# Fitting an antibody Fv to a DUF2442 domain

The site on this DUF2442 domain-containing protein from Gammaproteobacteria poses a mixed chemical problem. Its strands and a neighbouring helix carry aliphatic side chains alongside charged ones and accessible backbone groups. A binder has to cover the nonpolar surface while offering partners to the polar groups it takes out of water.

All structures and binding effects described here are computed predictions, not experimental findings.

Target sequence: MTLPKVSTVIAKPGYILVLKFTDGKTGEVCIAESLHGPLFEPLRKPENFLLAAVDDFGAVYWPLPECNHTPDYAPDALYRMLG

Starting Fv: VH: QVQLVQSGAEVKKPGSSVKVSCKASGGSVSSTPVSWVRQAPGQGLEWMGWIFPDLDLTNYAQKFQGRVIITADESSNTAYMELNSLKSEDTAVYYCAKSDDELWKASGRHNALIFDIWGQGTMVTVSS VL: DIVLTQTPLSLPVSLGDQASISCRSSQSLLRGKDDSYLHWYLQKPGQSPKLLIYKASNRLSGVPDRFSGSGSGTDFTLKISRVEAEDLGVYFCSQSLTIQSMTFGAGTKLELK

Here is the predicted structure of the unmutated complex.
């Protein structure tokens, strides 16, 4: 079994990620309930959340300018959220 | 090499609508966003919005929200921009533009608007 | 909205001159530490805009190496080391920090003295 990989992410207002995976699966997830703690709290600011991108491993991450700690989100967790 | 070919020039009266087409060839209209950008005579460039057909997603610049409708027909590989309630200040050249798939991948991993592919432009003149 | 201010608005040159065009952003265009989402286009009369440089300093394939971009965050410069006749036209900077909004500078017209 291959691990899921995100190929495209578009962040929308309301803490929503629109996702396409390499297997062609698409959908939206709301991750508002995940935005706690020192790593993820900065993503509650819309200007930070909207920076969502996909890394070389197919995970979603946020390249924040001031942070030595880059938030990321495992692609298999996102895949399960789409159902 | 993707090409974008737009429909011909239009002359419209105030209060009417215009729908401009943008047909892609040599690549897909669907795999990266198609944006619409306009340029009034002697003026700069103004982004209007985009459609990302693979995600069934649209986004409009705030200035045009409520007046612009951007759609796509994947079977004909064509995007459309419709602008309603035309005024004389809507007289402009309307361009469709997109990233090639390779540039889209390179430009922050599929989430930045950078246009290496442009249609030829469609002049829309709004006059009474 | 992110405002881009270009200077100068008109740049008269002789062929062979070095030219320098500035673009300043009202907000930082950085993602992470290194990437600034500021891009440069050239529009020749009667033509569609043409991408020259993306992400501040990356020259698109086929663009001559006399074009160079520099800067980070809010201050950016496009330089042309030796202006040729084919370089004349209007230069626009643009920003695409997020996919939600895109803006352009007002343009700089590069023209013969």
């Amino acid at each position: 079994m291959t691990l899921p990989k995100v190929s495209t992410v578009i962040a929308k207002p309301g803490y929503i990620l629109v996702l396409k995976f390499t297997d062609g699966k698409t959908g939206e997830v709301c991750i508002a309930e995940s935005l706690h703690g020192p790593l993820f709290e900065p993503l509650r600011k819309p200007e930070n959340f909207l920076l969502a991108a996909v890394d070389d491993f197919g995970a979603v991450y946020w390249p924040l300018p001031e942070c030595n700690h880059t938030p990321d989100y495992a692609p298999d967790a996102l895949y399960r959220m789409l159902g | 090499q993707v090409q974008l070919v737009q429909s011909g020039a239009e002359v419209k009266k105030p209060g009417s609508s215009v729908k401009v087409s943008c047909k892609a060839s040599g690549g897909s209209v669907s795999s990266t966003p198609v944006s619409w950008v306009r340029q009034a005579p002697g003026q700069g460039l103004e982004w209007m919005g985009w459609i990302f057909p693979d995600l069934d997603l649209t986004n409009y610049a705030q200035k045009f929200q409520g007046r612009v409708i951007i759609t796509a027909d994947e079977s004909s590989n064509t995007a459309y921009m419709e602008l309603n309630s035309l005024k004389s200040e809507d007289t402009a050249v309307y361009y469709c533009a997109k990233s090639d798939d390779e540039l889209w991948k390179a430009s922050g991993r599929h989430n930045a608007l950078i246009f290496d592919i442009w249609g030829q432009g469609t002049m829309v003149t709004v006059s009474s | 909205d992110i405002v881009l201010t270009q200077t100068p608005l008109s740049l008269p040159v002789s062929l062979g001159d070095q030219a320098s065009i500035s673009c300043r952003s009202s907000q930082s265009l950085l993602r992470g530490k290194d990437d600034s989402y500021l891009h440069w286009y050239l529009q020749k009369p009667g033509q569609s805009p043409k991408l020259l440089i993306y992400k501040a300093s990356n020259r698109l394939s086929g663009v001559p190496d006399r074009f160079s971009g520099s800067g980070s965050g809010t201050d950016f410069t496009l330089k042309i080391s030796r202006v040729e006749a084919e370089d004349l036209g209007v230069y626009f900077c643009s920003q695409s920090l997020t996919i939600q909004s895109m803006t352009f500078g007002a343009g700089t017209k590069l023209e013969l003295k």

Binder residues are marked HC (heavy chain) or LC (light chain) and numbered sequentially along each chain. The incumbent is the best design so far, and each trial is built on it.

At the start, CDR-H2 lies across target Thr8, Ile10, Val18 and Lys20, and CDR-H3 reaches target Ala52, Val54 and Asp56. CDR-L1 meets target Leu51 and Pro63, while CDR-L3 contacts target Ile10, Ala11 and Leu50.

## 1. HC Leu55Tyr, LC Gly32Leu, LC Gln100Glu

According to the prediction, HC Leu55Tyr, LC Gly32Leu and LC Gln100Glu make the binder far worse at holding the target. In the incumbent, HC Leu55 rests on target Val18 and Thr26, while LC Gly32 and LC Gln100 hydrogen-bond to the target backbone at Pro63 and Ala11, respectively. The variant cannot be placed reliably, so added bulk and the new negative charge are only possible causes.

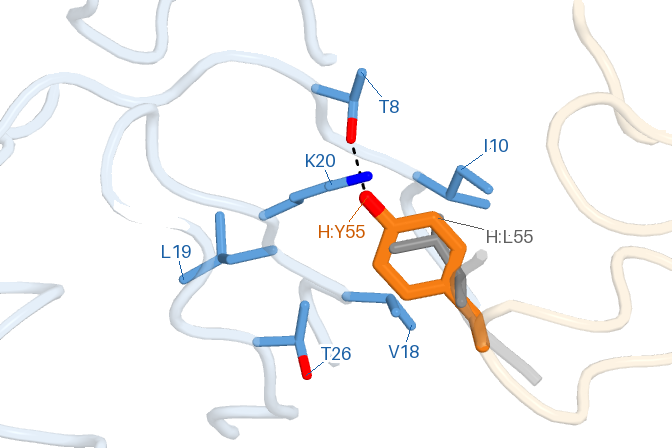
HC Leu55Tyr near target Val18 and Thr26, with the old side chain gray, the new one orange and target residues blue. Throughout, dashed lines are the polar contacts of just the one model drawn; the discussion ignores those that don't recur across predictions.

## 2. HC Phe52Leu, Leu57Ser, Asn111Lys

The HC changes Phe52Leu, Leu57Ser and Asn111Lys severely compromise predicted affinity. HC Phe52 and Leu57 normally share the covering of target Ile10, and HC Asn111 hydrogen-bonds to the backbone of target Ala52. No dependable pose emerges. Thinning the nonpolar cover could be costly, but so could replacing a short neutral amide with a long cation.

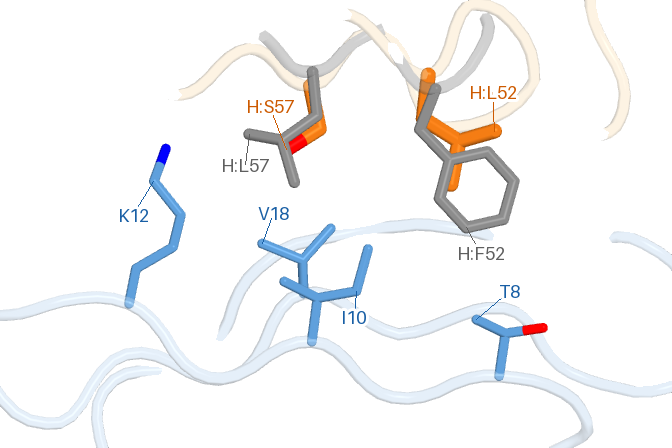
HC Leu57Ser and Phe52Leu with target Thr8, Ile10, Lys12 and Val18.

## 3. HC Asp54Leu

Benchmarked against the incumbent, HC Asp54Leu ranks lower for predicted binding. The aspartate forms a salt bridge with target Lys20, whereas leucine only lies against that side chain. Other contacts shift too, but the simplest inference is that nonpolar contact does not repay the lost charge pairing.

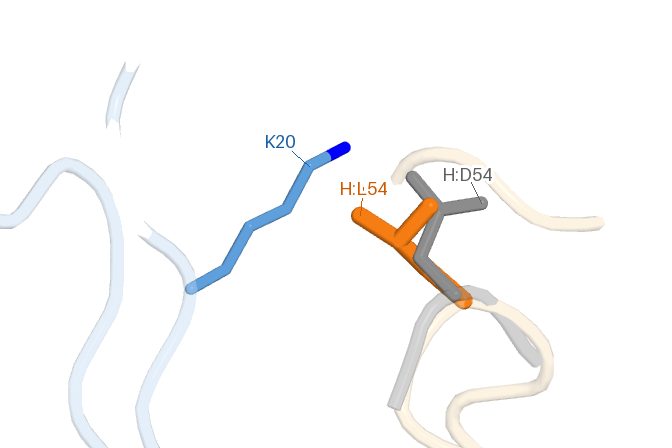
HC Asp54Leu beside target Lys20.

## 4. HC Leu55Gly

For HC Leu55Gly, the computed verdict is strongly detrimental. Glycine removes the side chain that covers target Val18 and Thr26, and the complex no longer has a trustworthy pose. This lone change shows that the position matters, probably through hydrophobic packing, although glycine may also loosen the loop.

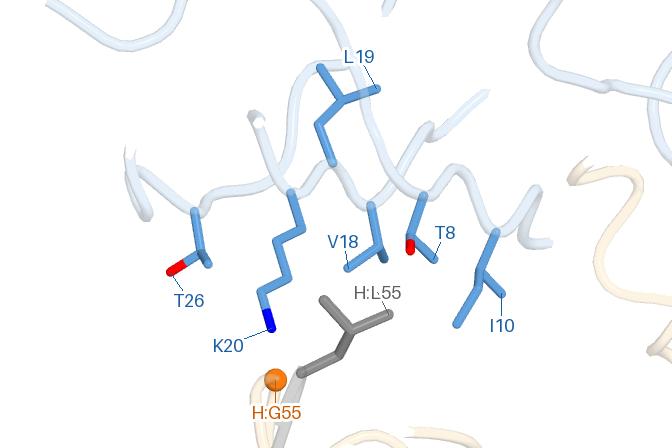
HC Leu55Gly among target Ile10, Val18, Lys20 and Thr26.

## 5. HC Asp54Leu, Leu55Tyr, Arg109Thr

With HC Asp54Leu, Leu55Tyr and Arg109Thr, the binder is predicted to engage the target far less strongly than the incumbent does. The changes remove the salt-bridge partners of target Lys20 and Asp56 and enlarge the residue facing target Val18. The new contacts are too uncertain to read. HC Asp54Leu is unfavorable alone, but the shares of the other changes are unknown.

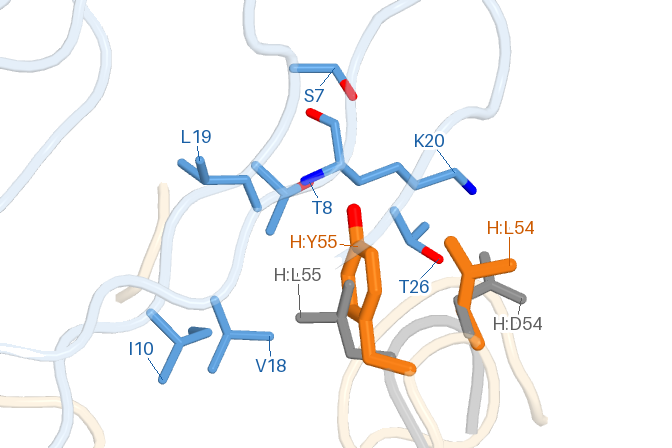
HC Leu55Tyr and Asp54Leu, laid onto the earlier design's pose, near target Val18, Lys20 and Thr26.

## 6. HC Leu57Val

In the prediction, HC Leu57Val leaves the binder about as good at holding the target. Leucine reaches target Ile10, Lys12 and Val18; the shorter valine keeps only Val18, while HC Leu55 picks up target Lys20. A smaller aliphatic residue seems sufficient here. The starting design remains the incumbent.

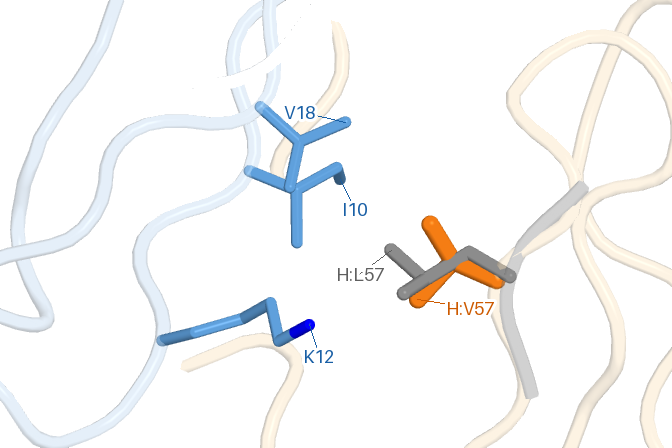
HC Leu57Val facing target Ile10, Lys12 and Val18.

## 7. LC Thr98Ile

The LC Thr98Ile change boosts predicted affinity. Threonine only grazes target Leu50 and Leu51, whereas isoleucine settles against Leu50, a contact that LC Gln100 gives up. Isoleucine keeps the branched shape but trades a hydroxyl for hydrocarbon, which plausibly suits this greasy helical patch. The variant becomes the incumbent.

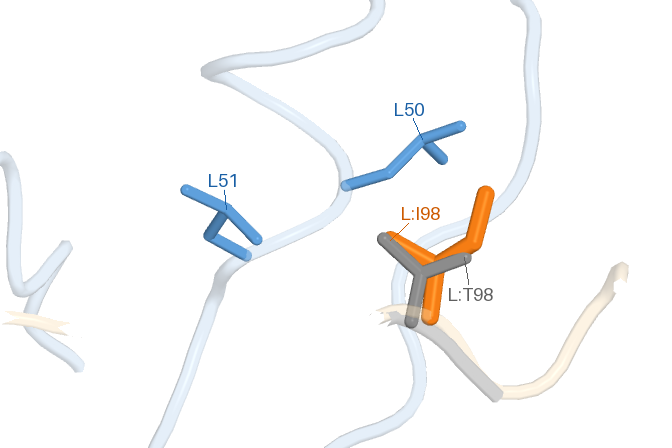
LC Thr98Ile beside target Leu50 and Leu51.

## 8. HC Arg109Lys, HC Asn111Val, LC Gly32Ser

Set against the incumbent, the variant with HC Arg109Lys, HC Asn111Val and LC Gly32Ser ranks far lower for modelled binding. HC Lys109 keeps the contacts with target Val54 and forms a salt bridge to target Asp56. However, HC Asn111, which in this incumbent bonds to the backbone of target Val9, gives way to a valine resting on target Ile10. LC Ser32 lacks the backbone bond to target Pro63, and LC Ile98 and Ile99 lose their packing. These scattered losses may outweigh the new ion pair.

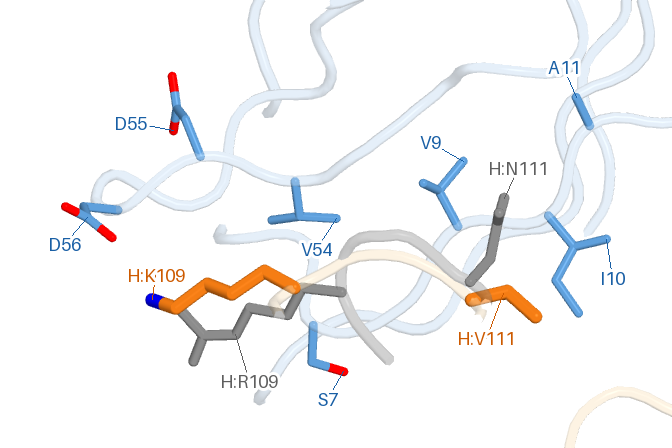
HC Arg109Lys and Asn111Val with target Val9, Ile10, Val54 and Asp56.

## 9. HC His110Ser

HC His110Ser receives a computed verdict of beneficial. Histidine simply leans on target Ala53. Serine keeps that contact, reaches target Val9 and hydrogen-bonds to the backbone of target Ala52. Around it, HC Trp104 gains target Ile10, HC Gly108 takes over the backbone bond to target Val54 from HC Arg109, and HC Asn111 releases target Val9. A small polar residue apparently lets CDR-H3 seat more snugly. The change is carried forward.

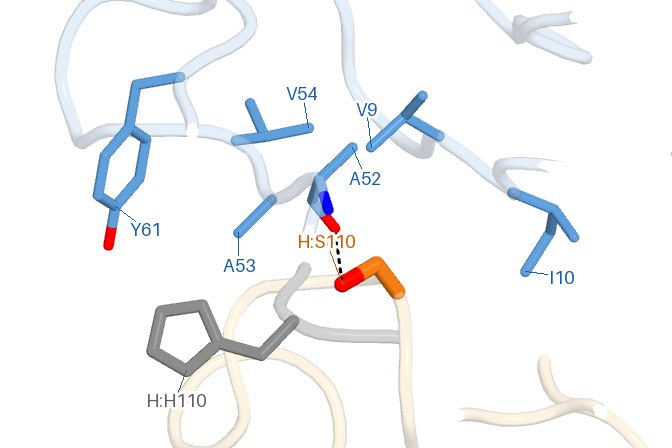
HC His110Ser among target Val9, Ala52, Ala53 and Val54.

## 10. HC Leu55Ala, HC Gly108Asp, LC Ile98Thr

Carrying HC Leu55Ala, HC Gly108Asp and LC Ile98Thr, the binder is expected to engage the target much less strongly than the incumbent. HC Leu55 covers target Ile10, Val18 and Lys20, while alanine scarcely reaches Val18. HC Asp108 touches target Ala53 but lacks glycine's backbone bond to target Val54. LC Thr98 still meets target Leu50, although it undoes an earlier gain. The truncation echoes trial 4, without being isolated here.

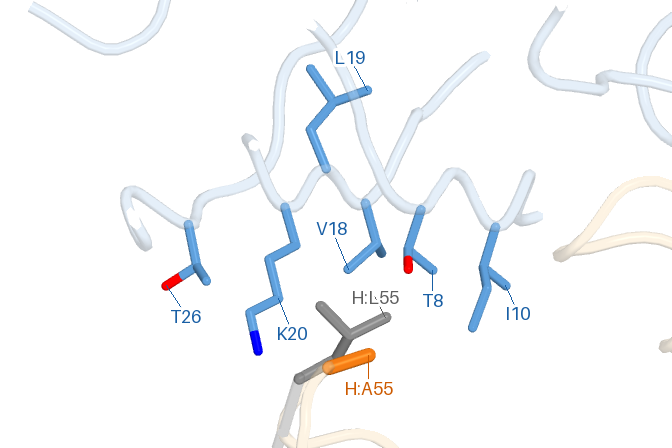
HC Leu55Ala near target Ile10, Val18 and Lys20.

## 11. HC Gly108Tyr, HC Arg109Phe, LC Ile99Leu

According to the prediction, HC Gly108Tyr, HC Arg109Phe and LC Ile99Leu make the binder much worse at holding the target. HC positions 108 and 109 lose their backbone bonds to target Val54 and Val9, and neither new ring finds a firm seat. HC Ser110 also loses its bond to target Ala52. LC Leu99 still covers target Ile10, so disruption of CDR-H3 is the likelier cause.

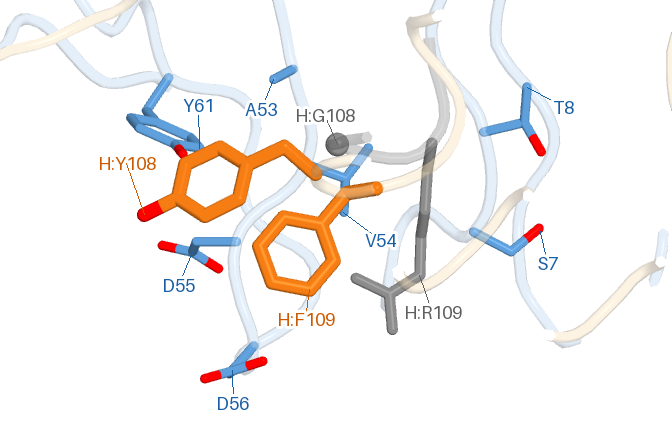
HC Arg109Phe and Gly108Tyr with target Ser7, Ala53, Val54 and Tyr61.

## 12. HC Gly108Asp, HC Ala112Gly, LC Gln100Tyr

Together, HC Gly108Asp, HC Ala112Gly and LC Gln100Tyr raise predicted affinity. LC Tyr100 preserves the hydrogen bond to the backbone of target Ala11 and adds packing against that residue. HC Asp108 contacts target Ala53, this time keeping the backbone bond to target Val54. HC position 112 has no persistent target contact before or after, and LC Arg31 gains a bond to the backbone of target Ala52. This trial cannot apportion the credit, and all three changes enter the incumbent.

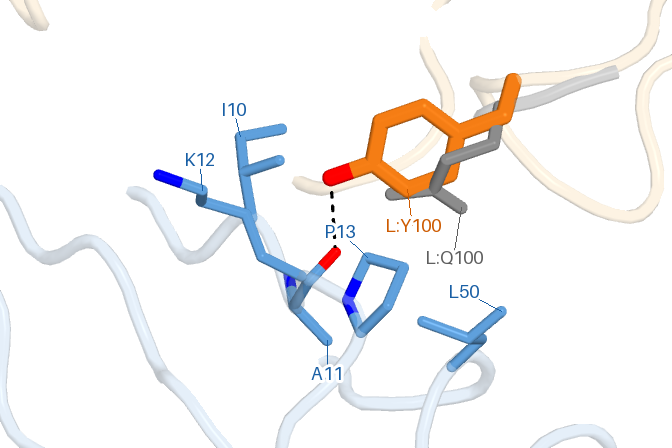
LC Gln100Tyr beside target Ala11, Lys12 and Pro13.

## 13. LC Gly32Thr

Compared with the incumbent, LC Gly32Thr ranks about equally for predicted binding. Glycine's backbone hydrogen bond with target Pro63 is replaced by packing against the same proline. The exchange looks roughly even, suggesting that this bond is replaceable. The incumbent keeps glycine.

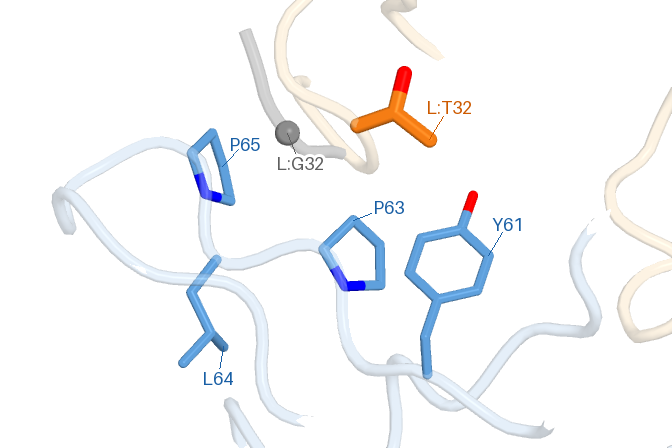
LC Gly32Thr near target Pro63, Leu64 and Pro65.

## 14. HC Leu57Phe, HC Arg109Met, LC Tyr100Trp

For HC Leu57Phe, HC Arg109Met and LC Tyr100Trp, the modelled verdict is strongly detrimental. HC Met109 retains arginine's contacts, and LC Trp100 extends to target Lys12 and Pro13. HC Phe57 trades target Val18 for Lys12. Elsewhere, HC Phe52 leaves target Ile10, and HC Trp104 loses its hydrogen bond and packing with target Thr8. Larger rings may displace their neighbours, though contacts at the changed positions explain little of so large a drop.

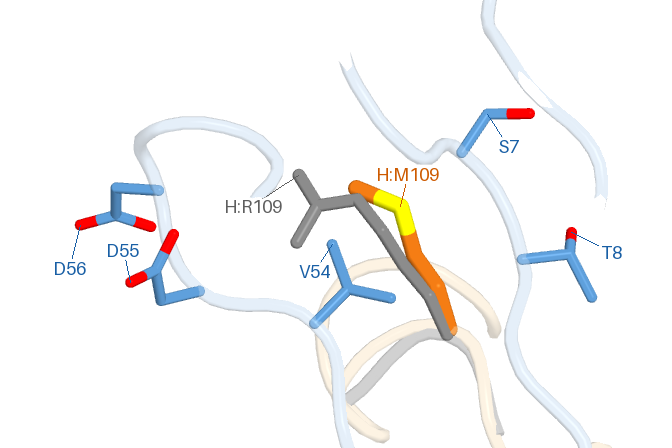
HC Arg109Met with target Ser7, Val54 and Asp56.

## 15. LC Ile99Asn

The LC Ile99Asn variant is predicted to engage the target less strongly than the incumbent. Isoleucine sits against target Ile10, which asparagine only brushes, and HC Trp104 loses its contact there too. A polar amide seems a poor partner for this cluster of nonpolar side chains.

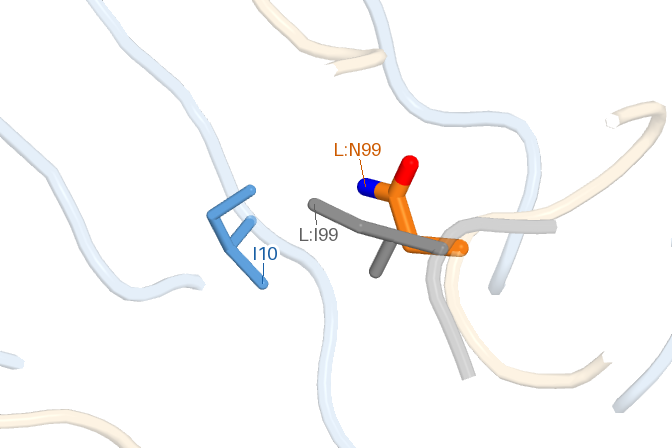
LC Ile99Asn beside target Ile10.

## 16. HC Phe52Tyr

As modelled, HC Phe52Tyr makes the binder neither appreciably better nor worse at holding the target. The ring still covers target Thr8 and Ile10, and it gains a hydrogen bond to Thr8. That bond may only repay the cost of taking a hydroxyl out of water. Phenylalanine stays.

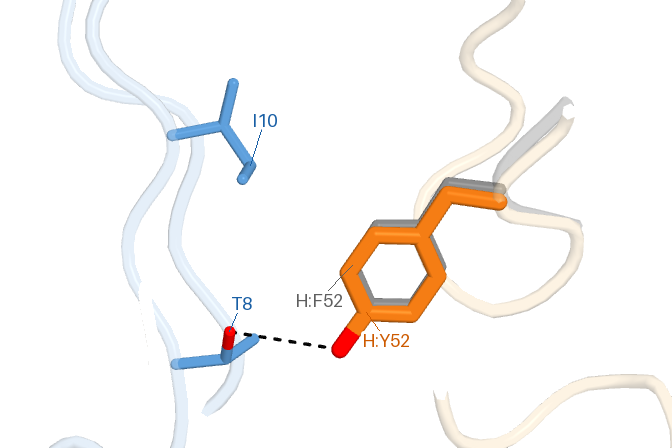
HC Phe52Tyr facing target Thr8 and Ile10.

## 17. HC Trp104Ile

The HC Trp104Ile change compromises predicted affinity. Tryptophan spans target Thr8 and Ile10 and hydrogen-bonds to Thr8, whereas isoleucine makes no lasting contact. Hydrophobicity alone appears insufficient: the indole offers both reach and a hydrogen-bond donor.

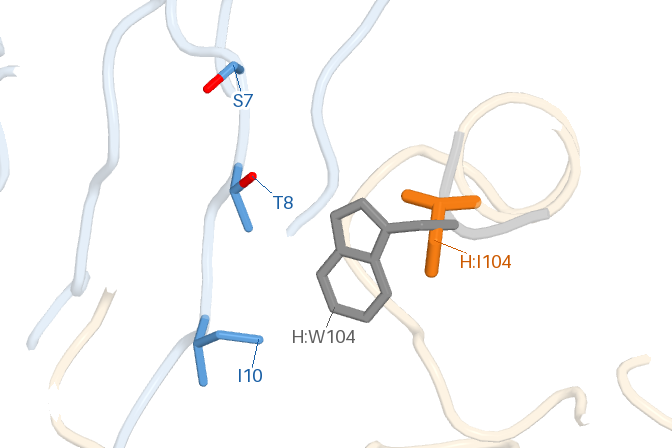
HC Trp104Ile near target Ser7, Thr8 and Ile10.

## 18. LC Tyr100Gln

Benchmarked against the incumbent, LC Tyr100Gln ranks lower for computed binding. Glutamine keeps the bond to the backbone of target Ala11 but loses the packing, and HC Trp104 loosens from target Thr8 and Ile10. This reversal isolates one change from trial 12 and supports a contribution from tyrosine, perhaps partly through steadying nearby contacts. Tyrosine stays.

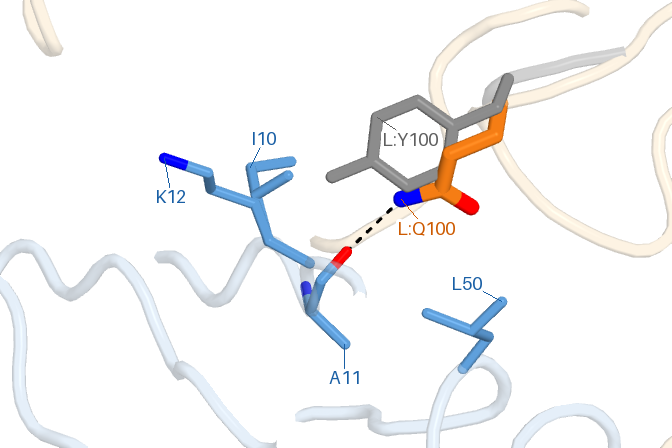
LC Tyr100Gln with target Ile10, Ala11 and Leu50.

## What this target wants from a binder

The best design is the incumbent from trial 12, which ranks far above the start for predicted binding. It carries HC Gly108Asp, His110Ser and Ala112Gly, with LC Thr98Ile and Gln100Tyr.

Final Fv: VH: QVQLVQSGAEVKKPGSSVKVSCKASGGSVSSTPVSWVRQAPGQGLEWMGWIFPDLDLTNYAQKFQGRVIITADESSNTAYMELNSLKSEDTAVYYCAKSDDELWKASDRSNGLIFDIWGQGTMVTVSS VL: DIVLTQTPLSLPVSLGDQASISCRSSQSLLRGKDDSYLHWYLQKPGQSPKLLIYKASNRLSGVPDRFSGSGSGTDFTLKISRVEAEDLGVYFCSQSLIIYSMTFGAGTKLELK

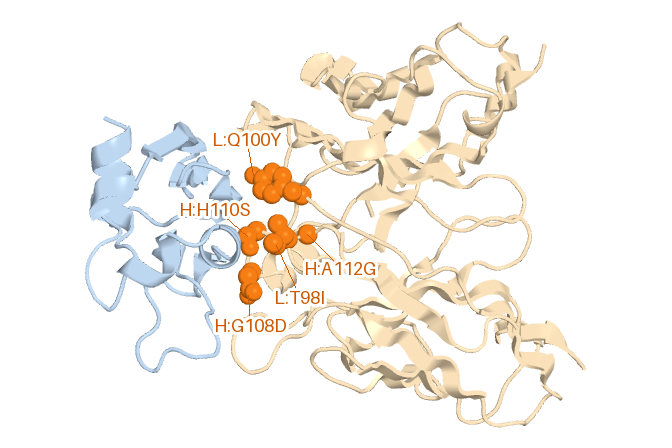
The whole final complex, with the target pale blue, the binder pale orange and side chains that differ from the start as orange spheres.

The predictions favor nonpolar cover over target Ile10 and Val18, supplied by leucine at HC 55, tryptophan at HC 104 and isoleucine at LC 99. Beside them, HC 52 accepts phenylalanine or tyrosine, and HC 57 leucine or valine. Around this core, they favor aspartate at HC 54 for target Lys20, isoleucine at LC 98 for target Leu50, and tyrosine at LC 100 for target Ala11.

In CDR-H3, they favor a small polar serine at HC 110, within a loop that hydrogen-bonds to the target backbone at Val9, Ala52 and Val54. The separate value of HC Asp108 and Gly112 remains unresolved.

The predictions argue against stripping the side chain from HC 55, making LC 99 polar, replacing the indole at HC 104 with a short aliphatic group, or removing the charge at HC 54. Added aromatic bulk at HC 55, 57, 108 or 109 also fares badly, though it is tested only in combinations. A new hydrogen bond or salt bridge does not guarantee a predicted gain, especially when existing packing is lost along with it.